Antibody substitutions against endothelial lipase

The target is endothelial lipase from Obtectomera, possibly a single domain of it: MNHNTYWLYTRENMYESQELRMNDPDSLTKSNFNVSKNTVFVVHGWKGNGTNTISRILTSAFLSDGDVNVIVVDYSTNADLMYILAMEAVNQVGEFLGLFIDWLNTFGMSYETTHLVGFSLGAHVVGLAGRFCNGAIKRITALDPAGPLWYDNENRIQNTDADYVEVIHTNMLLFGFDGKIGDADFYPNGGIFMPECSINACSHSISYIYMAQ

The starting antibody Fv has heavy (HC) and light (LC) chains, each numbered sequentially: VH: EVQLQESGPSLVKPSQTLSLTCSVTGDKKGLGERSWIRKFPGNKLEYMGYIGFSGSTKYHPSLKSRISITRDTSKNQHYLQLSSVTTEDTATYYCANKNMDYWGEGTLVTVSA VL: DIVLTQSPATLSVTPGDSVSLSCRASQSVDYRLHWYQQKSHESPRLLIKYTYALQSGIPSRFSGSGSGTDFTLSINSVETEDFGMYFCQQSESFPYTFGGGTKLEIK

Predicted starting complex, target first:
């Protein structure tokens, strides 16, 4: 059952989202979406939503950096579940995101100009979406991918999920995945604990602040 | 563009092992998970099984005692072995990725004495 | 195993007609139902994945609908290149299974 919603931001509507609905061409043609611009998808983590801190910070950062389409993915219906259930729902969330990306491609959006950014549980969502698109997407950035129950999971993000996969590790031993994943893996301060933080939840979350810089 | 090609013998005797190779070209980082499908006379299609990213496999229950799917990632190939064949294994064999977006051309294998 | 029953077995039509092909599952496959076309001496070609998603390069006259156990492939204004076999396939439960096929032929 698809519970994903997709919220477009561009420089023409930086503060007022526009909903894009799969199989509703009017939602796309009446929006500010521009197929000739690069497109960035932003995917929140467990207990997140389309208006939370990561969604807002990354949207602002990408629009400040370039004239792009930013699509914020809200999978909060599934992300609000208990962790084990939310983790199991990631397959479904990733499949529907992949279908949505393929749908945009039929209207001219290029996989070569598409960038997926996922935080924590959302890192595995974008991995699955990339895999669903046969690894054709140009770039995935994974921000401290969720670690608990993912180490032996076949559905975790892998470097084959896009043309280029990069990972920022900030809390590897608890909330974040401990291990090499991408084509490039970055380990600020060793990747375990961040000096700006007093708790592991802060170290996990600071990954998207580092990305925004 | 991505191309898959089956190779192997077209005739196999009963009780022998059927061995096929799938060679893949034109993919950037590989097709990920790989599979084998067969089509019997009479247009019946059967998904035989797949090999996942970790090398783990999942096989059709009716074939589980006789089937092996393996791969060589350095050669971008995957393989089918089906032991103890009978005439009922006569079919056109296709290789594909797990979700069957890409298919090989197919190779007819006849099991006959 | 989930059994997919396709009907009719054969559908004879004149080019320009609009047709619907049925696929019924023995238990729910949710949205994980896919449609393939296979012409004589060719490999199957994926037309529609996940009930509705039209594959790149497939004409817009093809569409899919349904959910759960009842699914339909529709072809609006059949063209001569559309004749051949059509198979549905489910990926909800392993082993993945195919329907028995519908042959679309010229009247």
């Amino acid at each position: 059952m698809n519970h994903n919603t997709y919220w477009l931001y561009t420089r023409e509507n930086m503060y007022e989202s526009q909903e894009l609905r799969m199989n509703d061409p009017d939602s796309l043609t009446k929006s500010n979406f521009n197929v000739s611009k690069n497109t960035v998808f932003v995917v929140h983590g467990w207990k997140g939503n389309g208006t939370n801190t990561i969604s807002r910070i990354l949207t602002s950062a990408f629009l400040s950096d370039g004239d792009v389409n930013v699509i914020v993915v809200d999978y909060s219906t599934n992300a609000d579940l208990m962790y084990i259930l939310a983790m199991e729902a990631v397959n479904q969330v990733g499949e529907f995101l992949g279908l949505f990306i393929d749908w945009l491609n039929t209207f001219g959006m290029s996989y070569e100009t598409t960038h997926l950014v996922g935080f924590s549980l959302g890192a595995h969502v974008v991995g699955l979406a990339g895999r669903f698109c046969n690894g054709a997407i140009k770039r995935i950035t994974a921000l401290d991918p969720a670690g608990p129950l993912w180490y032996d999971n076949e559905n975790r993000i892998q470097n084959t999920d896009a043309d280029y996969v990069e990972v920022i590790h900030t809390n590897m031993l608890l909330f974040g995945f401990d291990g090499k994943i991408g084509d490039a893996d970055f380990y600020p301060n060793g990747g375990i604990f961040m000096p700006e933080c007093s708790i592991n939840a802060c170290s996990h979350s600071i990954s998207y602040i580092y990305m925004a810089q | 563009e991505v191309q898959l090609q089956e190779s192997g013998p077209s005739l196999v005797k009963p009780s022998q092992t059927l061995s096929l190779t799938c060679s893949v070209t034109g993919d950037k980082k590989g097709l990920g998970e790989r599979s084998w499908i067969r089509k019997f006379p009479g247009n019946k299609l059967e998904y035989m099984g797949y090999i996942g990213f970790s090398g783990s496999t999942k096989y059709h229950p009716s074939l589980k005692s006789r089937i092996s799917i393996t791969r060589d990632t350095s050669k971008n190939q995957h393989y089918l072995q089906l032991s103890s064949v009978t005439t009922e294994d006569t079919a056109t064999y296709y290789c594909a990725n797990k979700n069957m977006d890409y298919w090989g051309e197919g190779t007819l294998v006849t099991v006959s004495a | 195993d989930i059994v997919l029953t396709q009907s009719p077995a054969t559908l004879s039509v004149t080019p320009g007609d609009s047709v619907s092909l049925s696929c019924r599952a023995s238990q729910s496959v949710d949205y994980r139902l896919h449609w393939y076309q296979q012409k004589s001496h060719e490999s199957p070609r994926l037309l529609i994945k996940y009930t509705y998603a039209l594959q790149s390069g497939i004409p817009s006259r093809f569409s899919g609908s349904g959910s759960g156990t009842d699914f339909t492939l529709s072809i609006n204004s059949v063209e001569t290149e559309d004749f051949g076999m059509y198979f549905c396939q489910q990926s909800e439960s392993f082993p993945y299974t195919f329907g028995g096929g519908t042959k679309l032929e010229i009247k």

All structures and binding effects here are model predictions, and experiments might show something different.

Round 1 changes HC Ser54 to Gly in CDR-H2, where the serine hydrogen-bonds to target Glu154. What's the likely effect? Likely no real change in predicted binding, and the starting design remains the template. Glycine makes no lasting contact, so this hydrogen bond seems dispensable, perhaps because HC Ser56 also engages that glutamate.

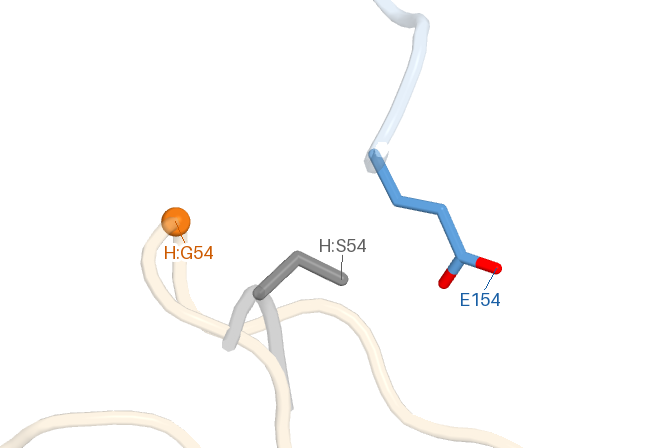
HC Ser54 to Gly beside target Glu154, with the old side chain gray, the new one orange and target residues blue. Throughout, dashed lines are the polar contacts of just the one model drawn; only those that persist from model to model count as bonds in the text.

Round 2 pairs HC Asn99 to Arg in CDR-H3 with LC Tyr52 to Trp in CDR-L2. The asparagine has no consistent contact, and the tyrosine only grazes target Asn23. Is this variant predicted to be the better binder? Yes, by a large margin, and it becomes the template. The arginine lies against target Phe132 and hydrogen-bonds to Asn134 and the backbone of Arg131 and Phe132. The tryptophan covers target Met22, Asn23 and Leu99. Both larger side chains plausibly fill unused space, but neither can be credited separately.

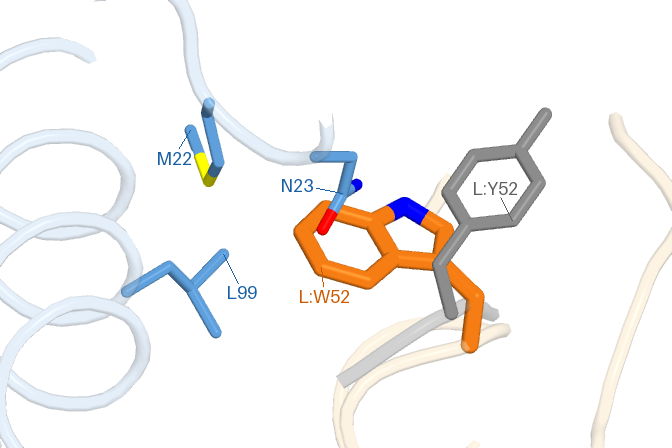
LC Tyr52 to Trp with target Met22, Asn23 and Leu99.

Round 3 combines LC Asp30 to Ala and LC Tyr31 to Phe in CDR-L1. The aspartate brushes target Met1, while the tyrosine rests on target Gln92 and Phe96 and hydrogen-bonds to Glu95. Does the pair strengthen modelled binding? No, predicted binding gets weaker, and the template stands. Neither new residue holds a contact. Losing the hydroxyl may unseat the ring, though the alanine could also be responsible.

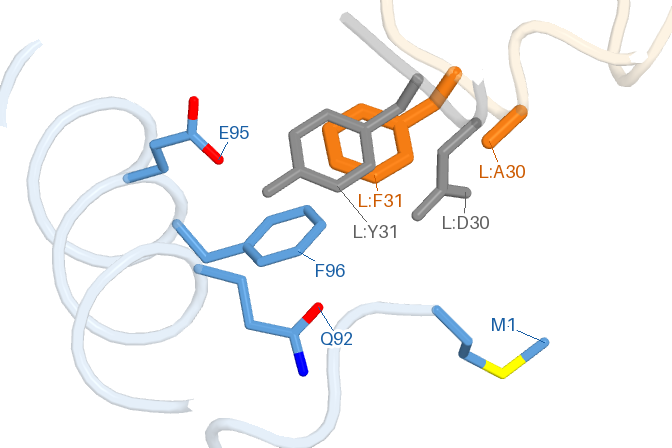
LC Asp30 to Ala and LC Tyr31 to Phe with target Met1, Gln92, Glu95 and Phe96.

Round 4 changes LC Arg32 to Lys in CDR-L1, where the arginine forms a salt bridge with target Glu95. True or false: this is predicted to make the antibody a weaker binder. True, its computed binding weakens, so the arginine stays. Lysine keeps the charge but hardly meets the glutamate. Arginine's longer reach and broad guanidinium group probably suit this carboxylate better.

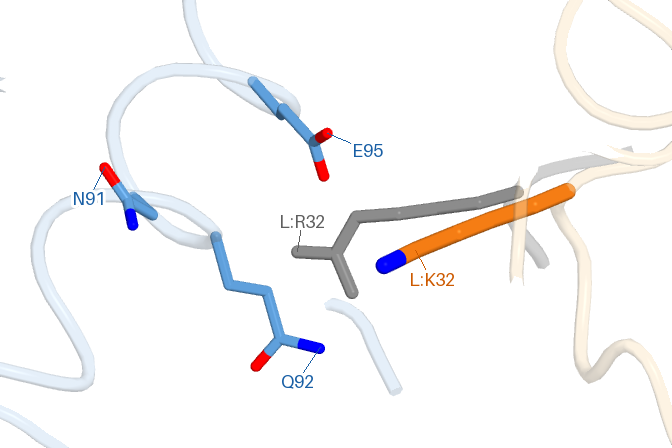
LC Arg32 to Lys with target Asn91, Gln92 and Glu95.

Round 5 changes HC Asp101 to Thr in CDR-H3, where the aspartate hydrogen-bonds to target Asn134. Is this variant expected to enhance binding? No, it reduces predicted binding and is set aside. Threonine also hydrogen-bonds to that asparagine and sits against it, but HC Tyr102 loses its own contact there. The branched side chain may disturb its neighbor's position.

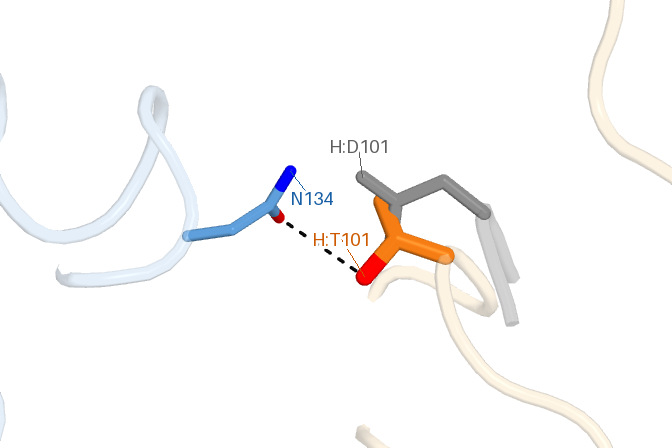
HC Asp101 to Thr with target Asn134.

Round 6 changes LC Ala53 to Phe in CDR-L2, where the alanine just reaches target Leu99. Would this variant be expected to bind less well than the template? Yes, it is predicted to bind more weakly, and the substitution is dropped. The ring contacts target Met22, Leu99 and Trp103, but LC Trp52 loses target Met22 and LC Tyr31 loses target Gln92. A rigid ring may crowd the adjacent tryptophan, offsetting its own gains.

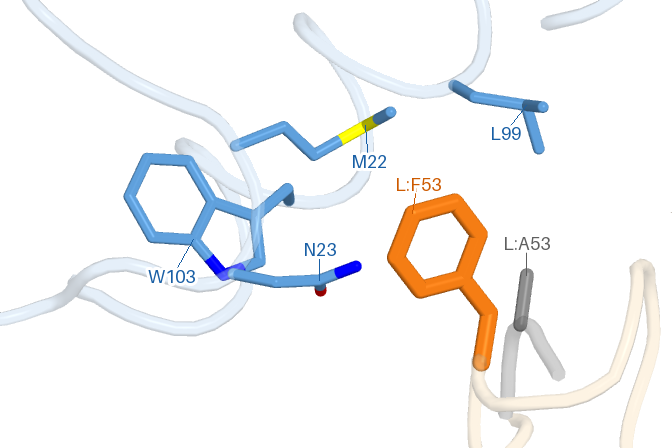
LC Ala53 to Phe with target Met22, Asn23, Leu99 and Trp103.

Round 7 changes LC Ala53 to Leu, starting from the same faint contact with target Leu99. What's the likely effect? Likely a gain in predicted binding, and this becomes the template. Leucine nestles against Leu99, Asp102 and Trp103 on a target helix. It appears to fill this largely hydrophobic spot without displacing LC Trp52. The gain comes even though LC Tyr31 loses its contact with target Gln92 and its hydrogen bond to Glu95.

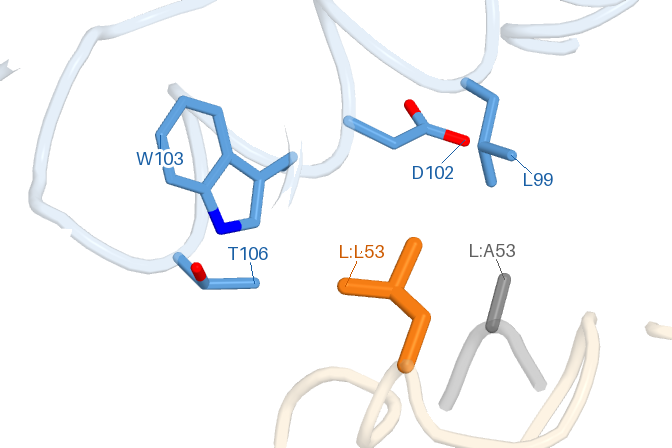
LC Ala53 to Leu with target Leu99, Asp102, Trp103 and Thr106.

Round 8 changes HC Asn97 to His in CDR-H3, where the asparagine only skims target Asn134. Is this variant predicted to be the better binder? No, it is predicted to be far worse and is discarded. Histidine finds no stable contact, and HC Phe53 and HC Ser54 lose backbone hydrogen bonds to target Glu154. HC Glu33 also moves away from that like charge, evidently too little to compensate. The asparagine may help shape the heavy-chain loops in a way the bulkier ring cannot.

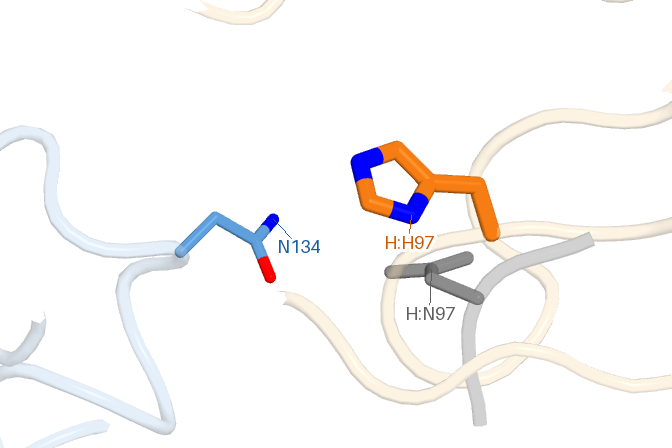
HC Asn97 to His with target Asn134.

Round 9 makes the LC Arg32 to Lys substitution in the template carrying LC Leu53, where the arginine still pairs with target Glu95. Does it strengthen predicted binding here? No, modelled binding gets weaker, and arginine is retained. This time lysine forms the salt bridge, but LC Tyr50 no longer rests against the glutamate. Arginine seems to supply a local geometry that charge alone cannot.

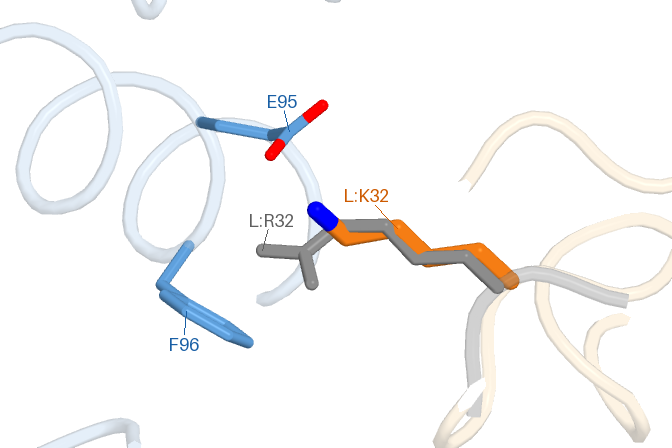
LC Arg32 to Lys with target Glu95 and Phe96.

Round 10 changes LC Tyr31 to Gln, in a template where the tyrosine now leans on target Met1. True or false: this is expected to make the antibody a weaker binder. False, it is predicted to bind more strongly and becomes the template. Glutamine makes only glancing contact with target Phe96, so the contacts do not explain the gain. With the tyrosine's earlier hydrogen bond already gone, a flexible polar residue may simply fit more easily.

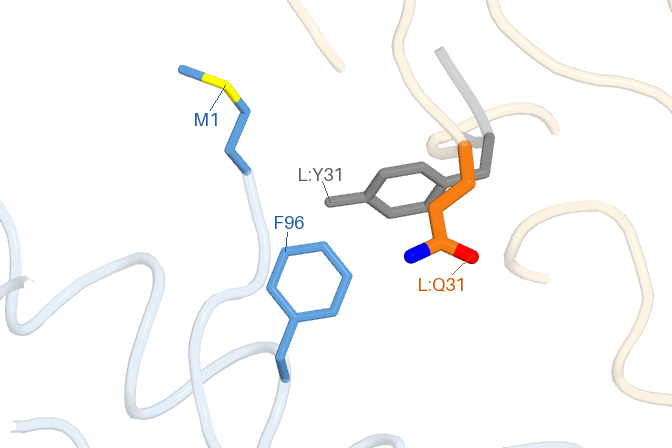
LC Tyr31 to Gln with target Met1 and Phe96.

Round 11 changes LC Arg32 to Met, where the arginine now lies against target Phe96 as well as bridging to Glu95. Does this variant enhance predicted binding? No, it sharply reduces computed binding, and the template is unchanged. Methionine preserves the phenylalanine contact but cannot form a salt bridge. Together with the milder lysine losses, this suggests that charge matters greatly here and arginine presents it best.

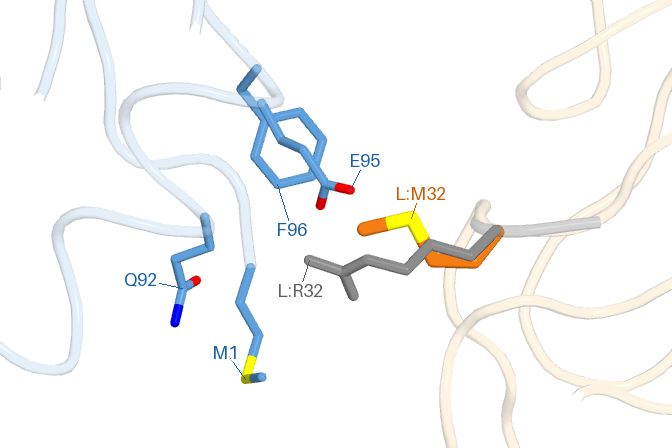
LC Arg32 to Met with target Met1, Gln92, Glu95 and Phe96.

Round 12 changes LC Lys49 to Tyr in the framework. The lysine lies along target Asp102 and Phe132 and forms a salt bridge with the aspartate. Would this variant be expected to bind less well than the template? Yes, its predicted binding is weaker, so lysine stays. Tyrosine touches both residues plus target Leu99, but offers the aspartate a hydrogen bond without a charge. HC Arg99 takes over that salt bridge, while HC Lys28 loses its bridge to target Glu112 and HC Tyr102 leaves target Asn134. Added contacts elsewhere apparently fail to repay this rearrangement.

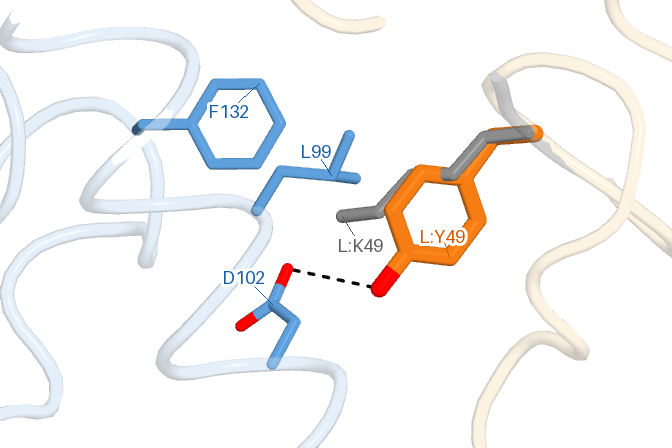
LC Lys49 to Tyr with target Leu99, Asp102 and Phe132.

Round 13 changes LC Tyr50 to Arg in CDR-L2. The tyrosine sits against target Glu95, Leu99 and Phe132 and hydrogen-bonds to the glutamate. What's the likely effect? Likely a large loss in predicted binding, and the tyrosine is kept. Arginine contacts target Phe96 and Leu99 but, despite its charge, loses Glu95 along with Phe132. LC Arg32 also loses target Phe96. This mixed surface probably needs both the ring and the hydroxyl of tyrosine.

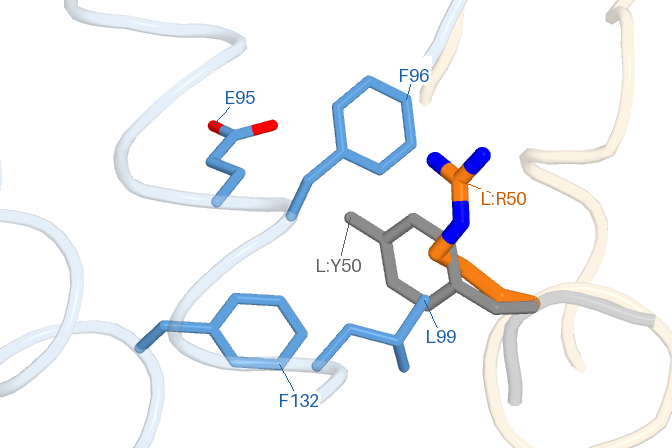
LC Tyr50 to Arg with target Glu95, Phe96, Leu99 and Phe132.

Round 14 changes LC Leu54 to Pro in CDR-L2, where the leucine lightly touches target Thr106. Is this variant predicted to be the better binder? No, it is predicted comparable, and the template stands. Proline keeps the same marginal contact. HC Phe53 gains contact with target Arg131 and HC Arg99 gains a hydrogen bond to the backbone of target Phe132, while LC Lys49 loses that phenylalanine. These shifts may roughly cancel.

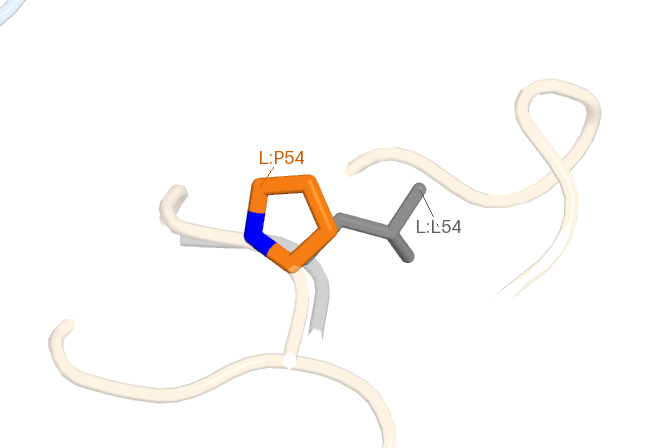
LC Leu54 to Pro, with no target residue near enough to be drawn.

The best design comes from round 10 and carries HC Asn99 to Arg, LC Tyr31 to Gln, LC Tyr52 to Trp and LC Ala53 to Leu. Its interface is modelled with confidence, and it is predicted to bind far better than the starting antibody: VH: EVQLQESGPSLVKPSQTLSLTCSVTGDKKGLGERSWIRKFPGNKLEYMGYIGFSGSTKYHPSLKSRISITRDTSKNQHYLQLSSVTTEDTATYYCANKRMDYWGEGTLVTVSA VL: DIVLTQSPATLSVTPGDSVSLSCRASQSVDQRLHWYQQKSHESPRLLIKYTWLLQSGIPSRFSGSGSGTDFTLSINSVETEDFGMYFCQQSESFPYTFGGGTKLEIK

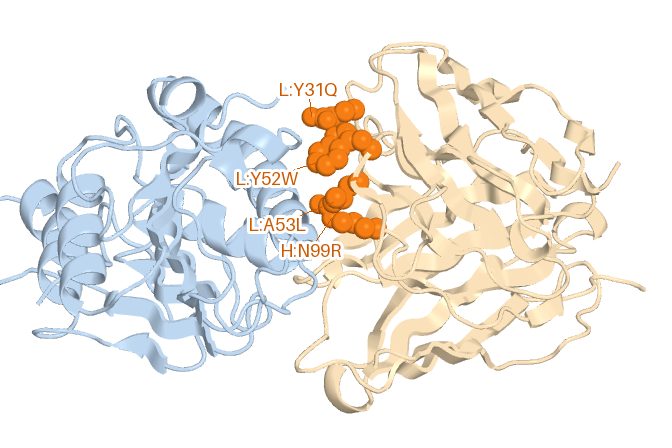
The whole final complex, with the target pale blue, the binder pale orange and side chains that differ from the start as orange spheres.

The predictions favor a binder that covers the target's hydrophobic helical surface and pairs with its acidic residues. Target Glu95 is best served by arginine at LC 32 and tyrosine at LC 50, and target Asp102 by lysine at LC 49. Leucine at LC 53 suits target Leu99 and Trp103. Tryptophan at LC 52, over target Met22 and Asn23, and arginine at HC 99, against target Phe132, are favored as a pair. Glutamine is preferred to tyrosine at LC 31 once LC Leu53 is present.

Near target Asn134, the predictions favor keeping HC Asn97 and HC Asp101. HC Lys29 holds a salt bridge to target Asp183 and hydrogen bonds to the backbone of Asn159, Ala162 and Asp163, though its importance is untested. HC 54 tolerates glycine and LC 54 tolerates proline. The predictions argue against removing the positive charges at LC 32 and LC 49, replacing LC Tyr50 with arginine, or adding rings at LC 53 and HC 97, where extra bulk appears to cost other residues their contacts.